# Side-chain replacements in a nanobody designed against Protein D2-like isoform X1

## The sequences and the site

Target, Protein D2-like isoform X1 from Ecdysozoa: MARISRILRCAIVLLIADNTMVNFRVFARAMSTIAKNFEVHQVVPDVIPKAPTALVHVKYNSGVEVNEGNVLTPTQVKDQPTITWDASPDTLYTVVMTDPDAPSRAEPTFREWHHWLVGNVPGTNVAAGDTLSQYVGSGPPQGTGLHRYVFLVYKQGRKLDFDEPRLTNRSGDNRGQFSISKFARKYALGNPIAGNFYQAEYDDYVPILYQQLGA

Starting nanobody (VHH): QVQLVESGGGLVQAGGSLRLSCAASGLTFGYFRMAWFRRAPGKEREFVAAIAWLSGRTYYADSVKGRFTISRDHAKNTVSLQMNSLRPEDTAVYYCAALSWMVPPSQLTEENVEYWGQGTRVTVSA

Predicted complex (target, then binder):
Amino acid sequence: MARISRILRCAIVLLIADNTMVNFRVFARAMSTIAKNFEVHQVVPDVIPKAPTALVHVKYNSGVEVNEGNVLTPTQVKDQPTITWDASPDTLYTVVMTDPDAPSRAEPTFREWHHWLVGNVPGTNVAAGDTLSQYVGSGPPQGTGLHRYVFLVYKQGRKLDFDEPRLTNRSGDNRGQFSISKFARKYALGNPIAGNFYQAEYDDYVPILYQQLGA
Amino acid sequence: QVQLVESGGGLVQAGGSLRLSCAASGLTFGYFRMAWFRRAPGKEREFVAAIAWLSGRTYYADSVKGRFTISRDHAKNTVSLQMNSLRPEDTAVYYCAALSWMVPPSQLTEENVEYWGQGTRVTVSA
């Protein structure tokens, strides 16, 4: 009885270890790929100190999707996207979209210019969250090249009271010189649990957006 | 590259009017807010007025509100400052300036100006 039980326990531990080893290799490869892309594009460390371990899925009604540094146009991303991630239905989240490259990547004096900020999001239901900053699409200035537009999702430990200005999509005021890292520290959000990003440069939508923002 | 050239300065009596003009070239479409700053003798440059290039929204220093009007002309790439009810304390060198529209209105200061004109002198005699 005890002798057979030890052999069975060893076999169970070996099977668990083998399954853990396979899952670790798949998990490590997935983490390495996400981290690699965030590091190659310098989203780490320019925006966050550590890459997320999962992707947020971002789809625009224009038909394009965000994919770890792919090039999209301001026209394609002008409207608020649908976003999803591996969320628990009983959990609240904070969602941000931010550009570290304002006014340009070469001289980012307004780093970061934030485009979207929603707290107290139940599950993935962003519409039910507390919108701090309404969605503003990409507006990279002409001649400044590609800007990175970074999506991050933070898990909240509880419902939060955000002491932040409430920003409309009709003004650019208070959007610049934002720091998502400082914001996350202020509200004890920890590291992002999911992220993604795209790049965009100027197109003919940008002047329309600028007029909307009071440029 | 952006180049800013002011004109219209001169000598005027208190209570009079003067119109400054700034010819701008090399403007990036919609990126720059155009502004006027001034430097009185022995003082730092101070903000006078600004205009958003696309929307036409205007901003004024409290000391000039109701007396000065900033305007822009897209066809001529010019920004103008109509100065009415001039006072001796308006005596200064006036500078055309360009700064990012992303600078908050509360931070329209010389540190945030990207391009300066050479300046035009305005003297208001008693």

The site consists mostly of target loops, including Ala102, Pro103, Phe110, Pro141 to Gly143 and Ser171 to Asp173. A strand supplies Trp113, and a helix carrying Pro207, Tyr210, Gln211 and Leu213 leads into the terminal Gly214 and Ala215.

In the starting binder, CDR1 lies against target Pro103, Pro141 and Gln142, CDR2 hydrogen-bonds to the terminal backbone, and CDR3 meets the target aromatics Phe110, Trp113 and Tyr210. Residues are numbered sequentially along each chain, without an antibody numbering scheme. All structures and effects on binding are computational predictions, not measurements.

## CDR3 at the target loops

The first mutant carries S100W, replacing a binder serine that rests against target Phe110. It is predicted to be severely damaging. No reliable bound arrangement emerges, so there are no new contacts to inspect, but the bulky indole may not fit where serine sits.

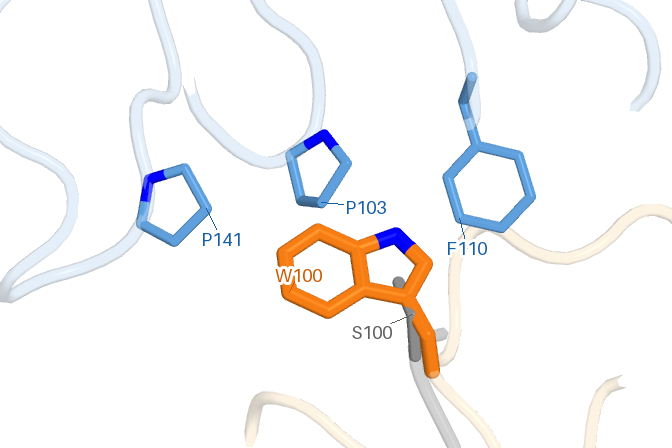
S100W beside target Pro103, Phe110 and Pro141, with the old side chain in gray, the new one in orange and target residues in blue. Each close-up shows one of several predicted models, with close polar atoms joined by dashes; the text goes by what most predictions agree on, which may be fewer bonds.

P105D replaces a CDR3 proline that touches target Asp173. The change is predicted to be tolerated, with no clear gain, and is not kept. The new aspartate has no consistent partner on the target, which suggests that the proline contact contributes little.

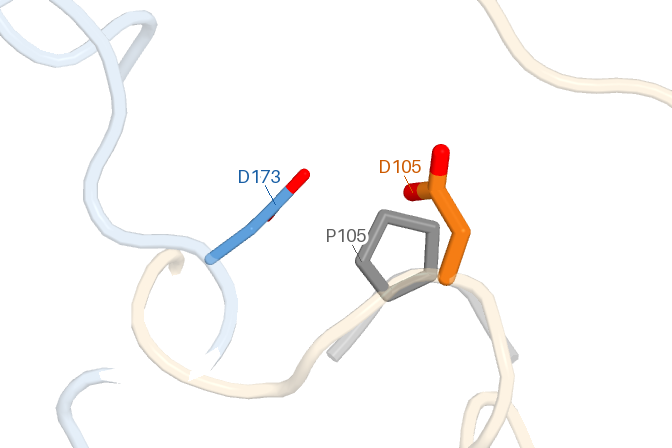
P105D beside target Asp173.

## CDR2 at the target's C terminus, with neighboring loops

A52L and L54W enlarge two CDR2 residues. Binder Ala52 touches target Ala215, while Leu54 lies against target Tyr210 and Ala215 and shares a backbone hydrogen bond with the latter. Predicted affinity is much lower than that of the starting design.

Both new residues still reach Ala215, but Trp54 trades target Tyr210 for Gln211, and binder Tyr31 now meets Tyr210. Binder Ser55 also loses its side-chain hydrogen bond to Ala215. The added bulk plausibly disturbs the fit around the terminus, though neither replacement can be singled out.

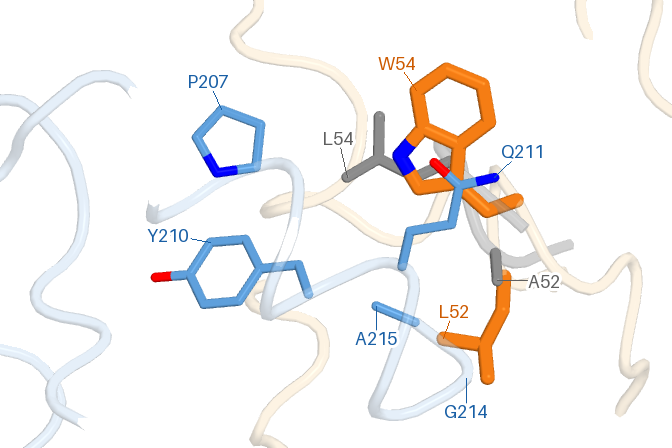
L54W and A52L among target Pro207, Tyr210, Gln211, Gly214 and Ala215.

The next mutant combines S55R with S100F. Binder Ser55 hydrogen-bonds to the backbone of target Gly214 and Ala215, and Ser100 sits on target Phe110. The pair is predicted to bind far more weakly, and the binder cannot be placed with confidence. Crowding at either position, or loss of the Ser55 hydroxyl, could be responsible.

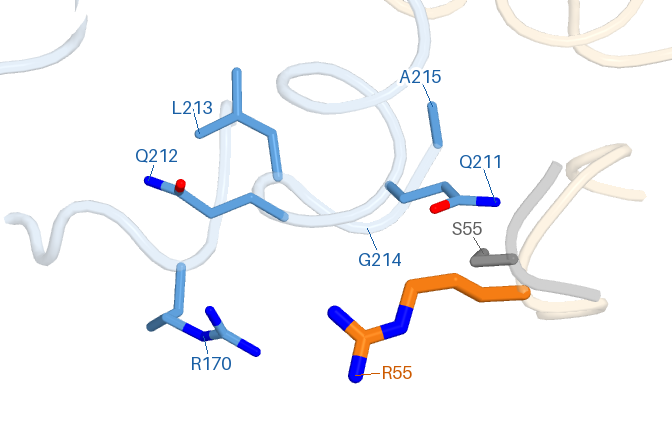
S55R near target Arg170 and the stretch from Gln211 to Ala215.

T28N and L54I replace the CDR1 threonine that touches target Gln142 and the CDR2 leucine on target Tyr210 and Ala215. Predicted affinity increases greatly, and both replacements are carried forward in the best design so far.

Binder Asn28 hydrogen-bonds to the Gln142 backbone, and Ile54 lies against target Tyr210 and Gln211 while keeping the backbone bond to Ala215. In CDR3, Met102 gains contact with target Pro103, and Trp101 loses target Gly172 and Leu213. The new hydrogen bond and the fit of the branched isoleucine on the helix may both help, but this mutant does not separate them.

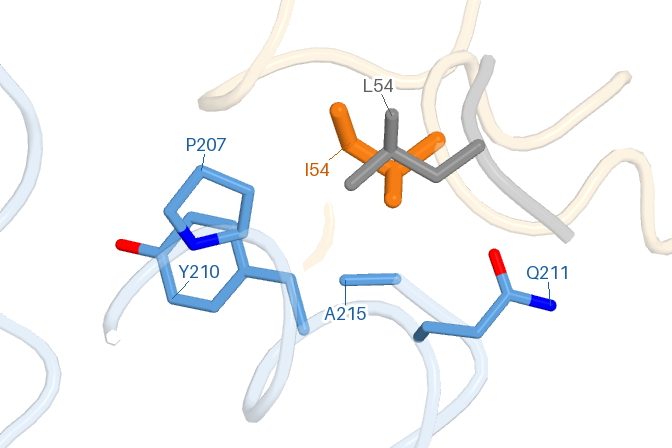
L54I beside target Pro207, Tyr210, Gln211 and Ala215.

## The hydrophobic patch and its borders

Y31L and M102G alter CDR1 and CDR3 together. Binder Tyr31 covers target Pro103 and Pro141, and binder Met102 reaches target Ala102, Pro103, Phe110 and Trp113. Relative to the best design so far, predicted affinity decreases sharply. The model finds no convincing complex. Glycine would leave a nonpolar patch uncovered and loosen the loop, although Leu31 may share the blame.

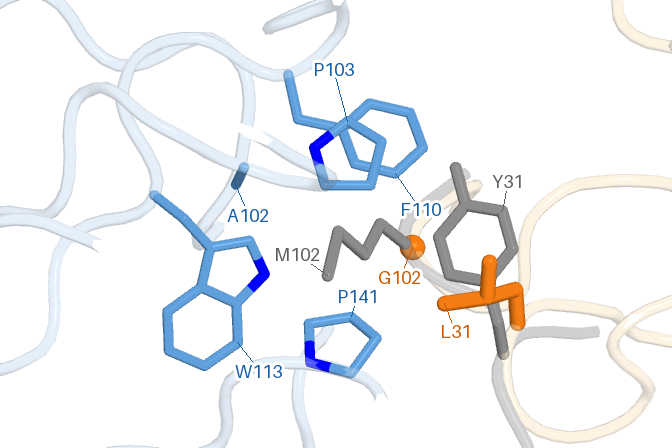
M102G and Y31L with target Ala102, Pro103, Phe110, Trp113 and Pro141.

S55D with S100A replaces the binder serines at the target's terminal backbone and at Phe110, respectively. This combination is predicted to be strongly damaging and yields no dependable structure. Aspartate normally cannot donate a hydrogen bond as serine does, and the target's terminal carboxylate may repel it. The effect of Ala100 alone is unknown.

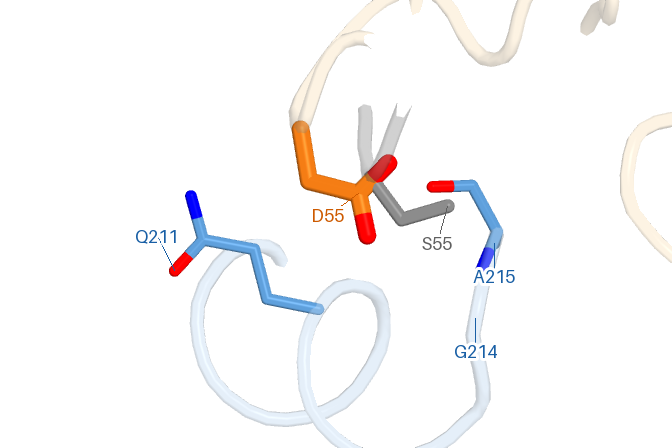
S55D beside target Gln211, Gly214 and Ala215.

S55A and W101N remove the same CDR2 hydroxyl along with the CDR3 indole that contacts target Trp113, Tyr210 and Ala215. The mutant is predicted to bind much more weakly, and its position on the target is uncertain. A small polar asparagine probably cannot bridge those nonpolar surfaces, though this pair alone does not assign the loss.

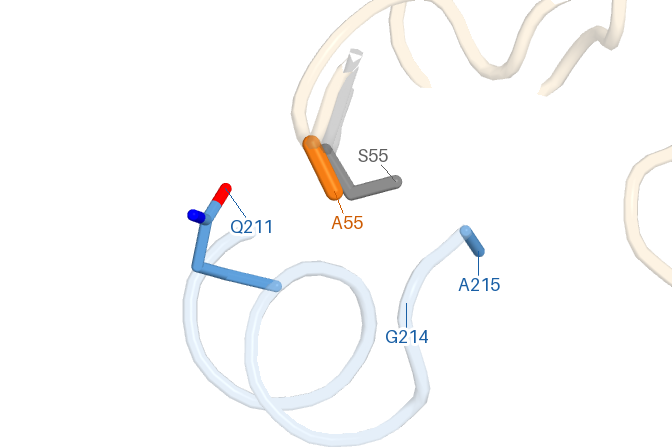
S55A with target Gln211, Gly214 and Ala215.

In the mutant with G30D and W101I, a CDR1 glycine that only grazes target Tyr210 changes together with that bridging tryptophan. Predicted affinity is far lower.

The binder shifts, so that Asp30 makes a backbone hydrogen bond with target Lys186, and Ile101 merely brushes target Lys186 and Tyr187. Binder Asn28 loses its bond to Gln142, and Tyr31 leaves both target prolines. Both mutants lacking Trp101 fare poorly, which suggests that the large ring helps seat the binder, although each has a second replacement.

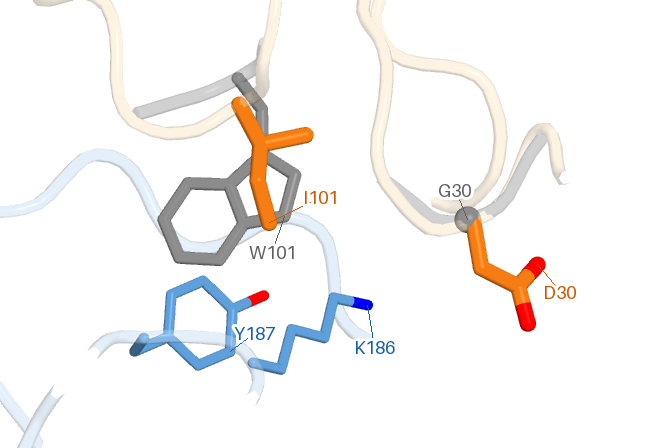
W101I and G30D near target Lys186 and Tyr187, with the old binder superposed on the new pose.

R57D and M102F replace a CDR2 arginine in slight contact with target Arg170 and Gly214, and the methionine on the hydrophobic patch. Together they are predicted to be highly damaging.

Binder Phe102 keeps the methionine's partners and adds target Pro141, while Asp57 only skims Gly214 and binder Ser100 parts from target Phe110. These contacts do not readily explain so large a loss. The rigid ring could strain the loop, or the charge reversal could be unfavorable.

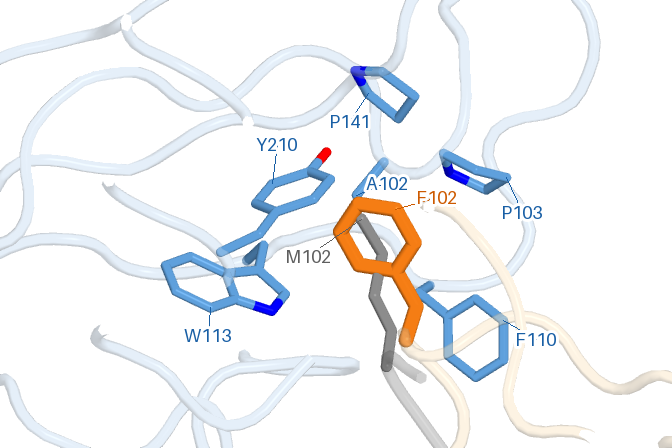
M102F among target Ala102, Pro103, Phe110, Trp113, Pro141 and Tyr210.

## CDR1 at the Gln142 loop, and the interface serines

N28T restores the original threonine in place of the asparagine bonded to the backbone of target Gln142. Predicted affinity decreases, so Asn28 stays. Threonine touches Gln142 without making the hydrogen bond. This single replacement shows that Asn28 contributes to the earlier predicted gain, probably through that bond.

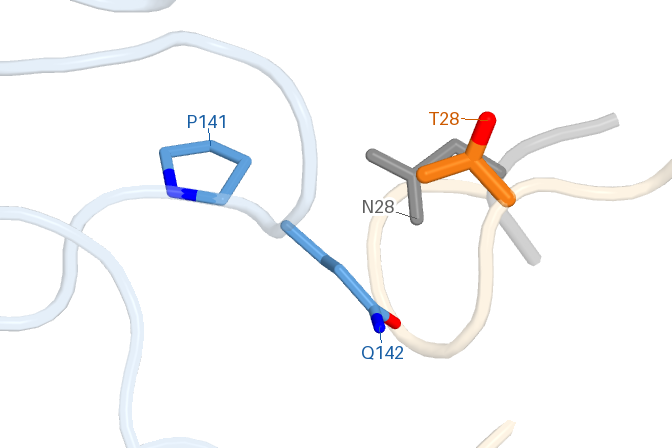
N28T beside target Pro141 and Gln142.

Y31M and S55N replace the tyrosine on target Pro103 and Pro141 and the serine bonded to the target's terminus. The resulting design is predicted to bind far more weakly.

Binder Met31 retains only Pro141, and Asn55 touches Gly214 without the serine's hydrogen bonds. Binder Asn28 also loses its bond to Gln142. A new salt bridge from binder Arg57 to target Asp173 apparently cannot offset these losses.

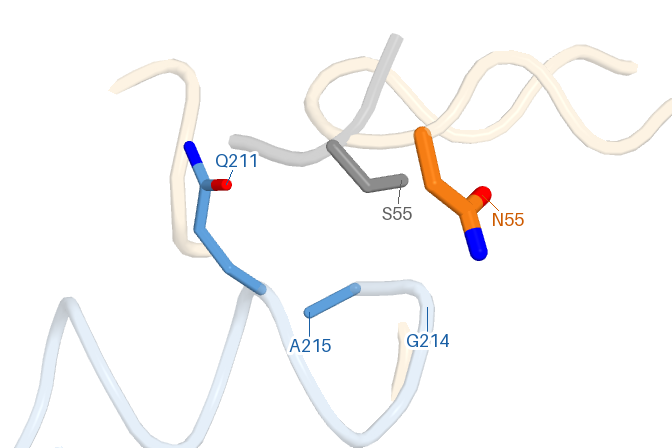
S55N beside target Gln211, Gly214 and Ala215.

S100D changes only the CDR3 serine next to target Phe110. Predicted affinity decreases steeply, and no well-defined complex results. Burying a charge beside an aromatic ring is likely to be costly. Taken with S100W, the result suggests a confined position that accepts neither bulk nor negative charge.

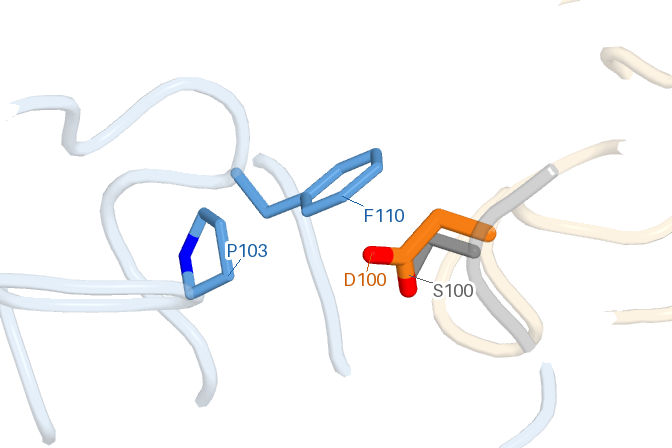
S100D near target Pro103 and Phe110.

N28F puts an aromatic ring in place of the amide that bonds to target Gln142. It is predicted to be very damaging. Binder Phe28 hardly reaches Gln142, although its neighbor Phe29 gains contact with target Pro207. As with threonine, the missing hydrogen bond is a likely cost, and here most of the Gln142 contact goes as well.

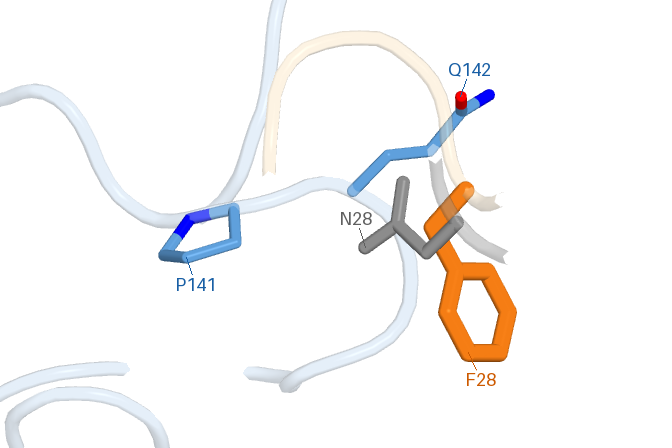
N28F beside target Pro141 and Gln142.

Y31N replaces the CDR1 tyrosine lying across target Pro103 and Pro141. The replacement is predicted to be advantageous, and this mutant becomes the best design so far.

Binder Asn31 keeps contact with Pro141 and adds a hydrogen bond to the backbone of target Gln142, while binder Ser100 no longer touches Phe110. The new bond appears to outweigh the lost packing. The leucine and methionine side chains tried here in paired mutants could not make such a bond.

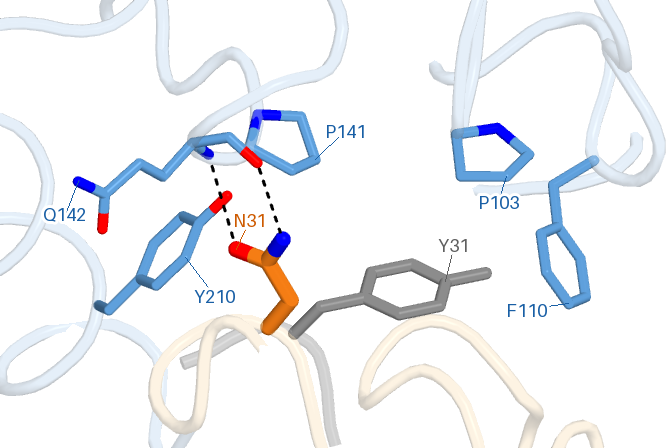
Y31N with target Pro103, Phe110, Pro141, Gln142 and Tyr210.

S55A, now on its own, removes the hydroxyl that bonds to the backbone of target Gly214 and Ala215. Predicted affinity is essentially unchanged, and serine is retained.

Binder Ala55 fits against target Gln211, Gly214 and Ala215 and preserves the main-chain hydrogen bond to Ala215, while Ile54 gains target Pro207. Small size therefore seems to matter more here than the hydroxyl. This also points to W101N as the main cause of the loss when it accompanies S55A, although that mutant still has Tyr31.

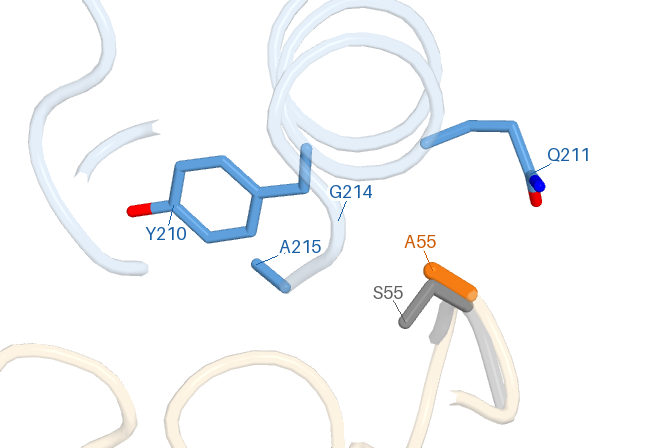
S55A among target Tyr210, Gln211, Gly214 and Ala215.

## The interface as a whole

The best design overall carries T28N, Y31N and L54I. Its interface is modelled with confidence, and it is predicted to bind much more tightly than the starting nanobody.

Final design: QVQLVESGGGLVQAGGSLRLSCAASGLNFGNFRMAWFRRAPGKEREFVAAIAWISGRTYYADSVKGRFTISRDHAKNTVSLQMNSLRPEDTAVYYCAALSWMVPPSQLTEENVEYWGQGTRVTVSA

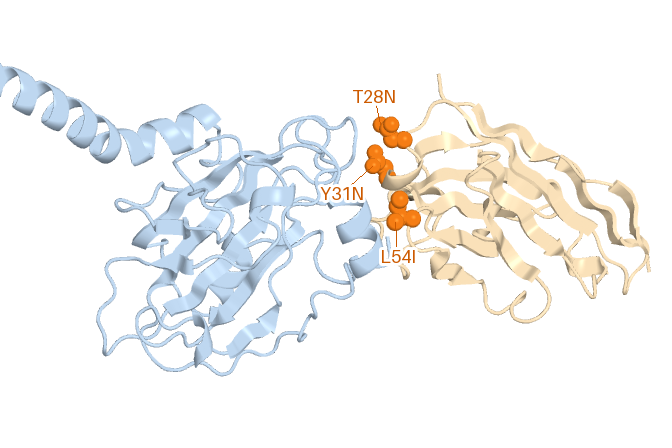
The final complex, with the target in pale blue, the binder in pale orange and the side chains that differ from the start as orange spheres.

The predictions favor a binder that hydrogen-bonds to exposed target backbone and covers the nearby hydrophobic patch. In CDR1, asparagines at positions 28 and 31 both bond to target Gln142, and each is supported by a single-replacement comparison. In CDR2, the favored arrangement is Ala52, Ile54 against the target helix, and serine or alanine at 55, which lets the binder's main chain pair with target Ala215.

In CDR3, the predictions favor keeping Trp101 on target Trp113, Tyr210 and Ala215, and flexible, nonpolar Met102 on the patch around target Phe110, though the evidence for both comes from paired replacements. Binder Val103 also touches Phe110 but is untested. Binder Arg57 forms a salt bridge with target Asp173 in the final design, while Pro105, which touches the same residue, appears less important.

The clearest things to avoid are bulk or negative charge at binder position 100 and loss of the hydrogen-bonding amide at 28. With less certainty, the predictions also disfavor enlarging the CDR2 side chains that surround the target's terminus.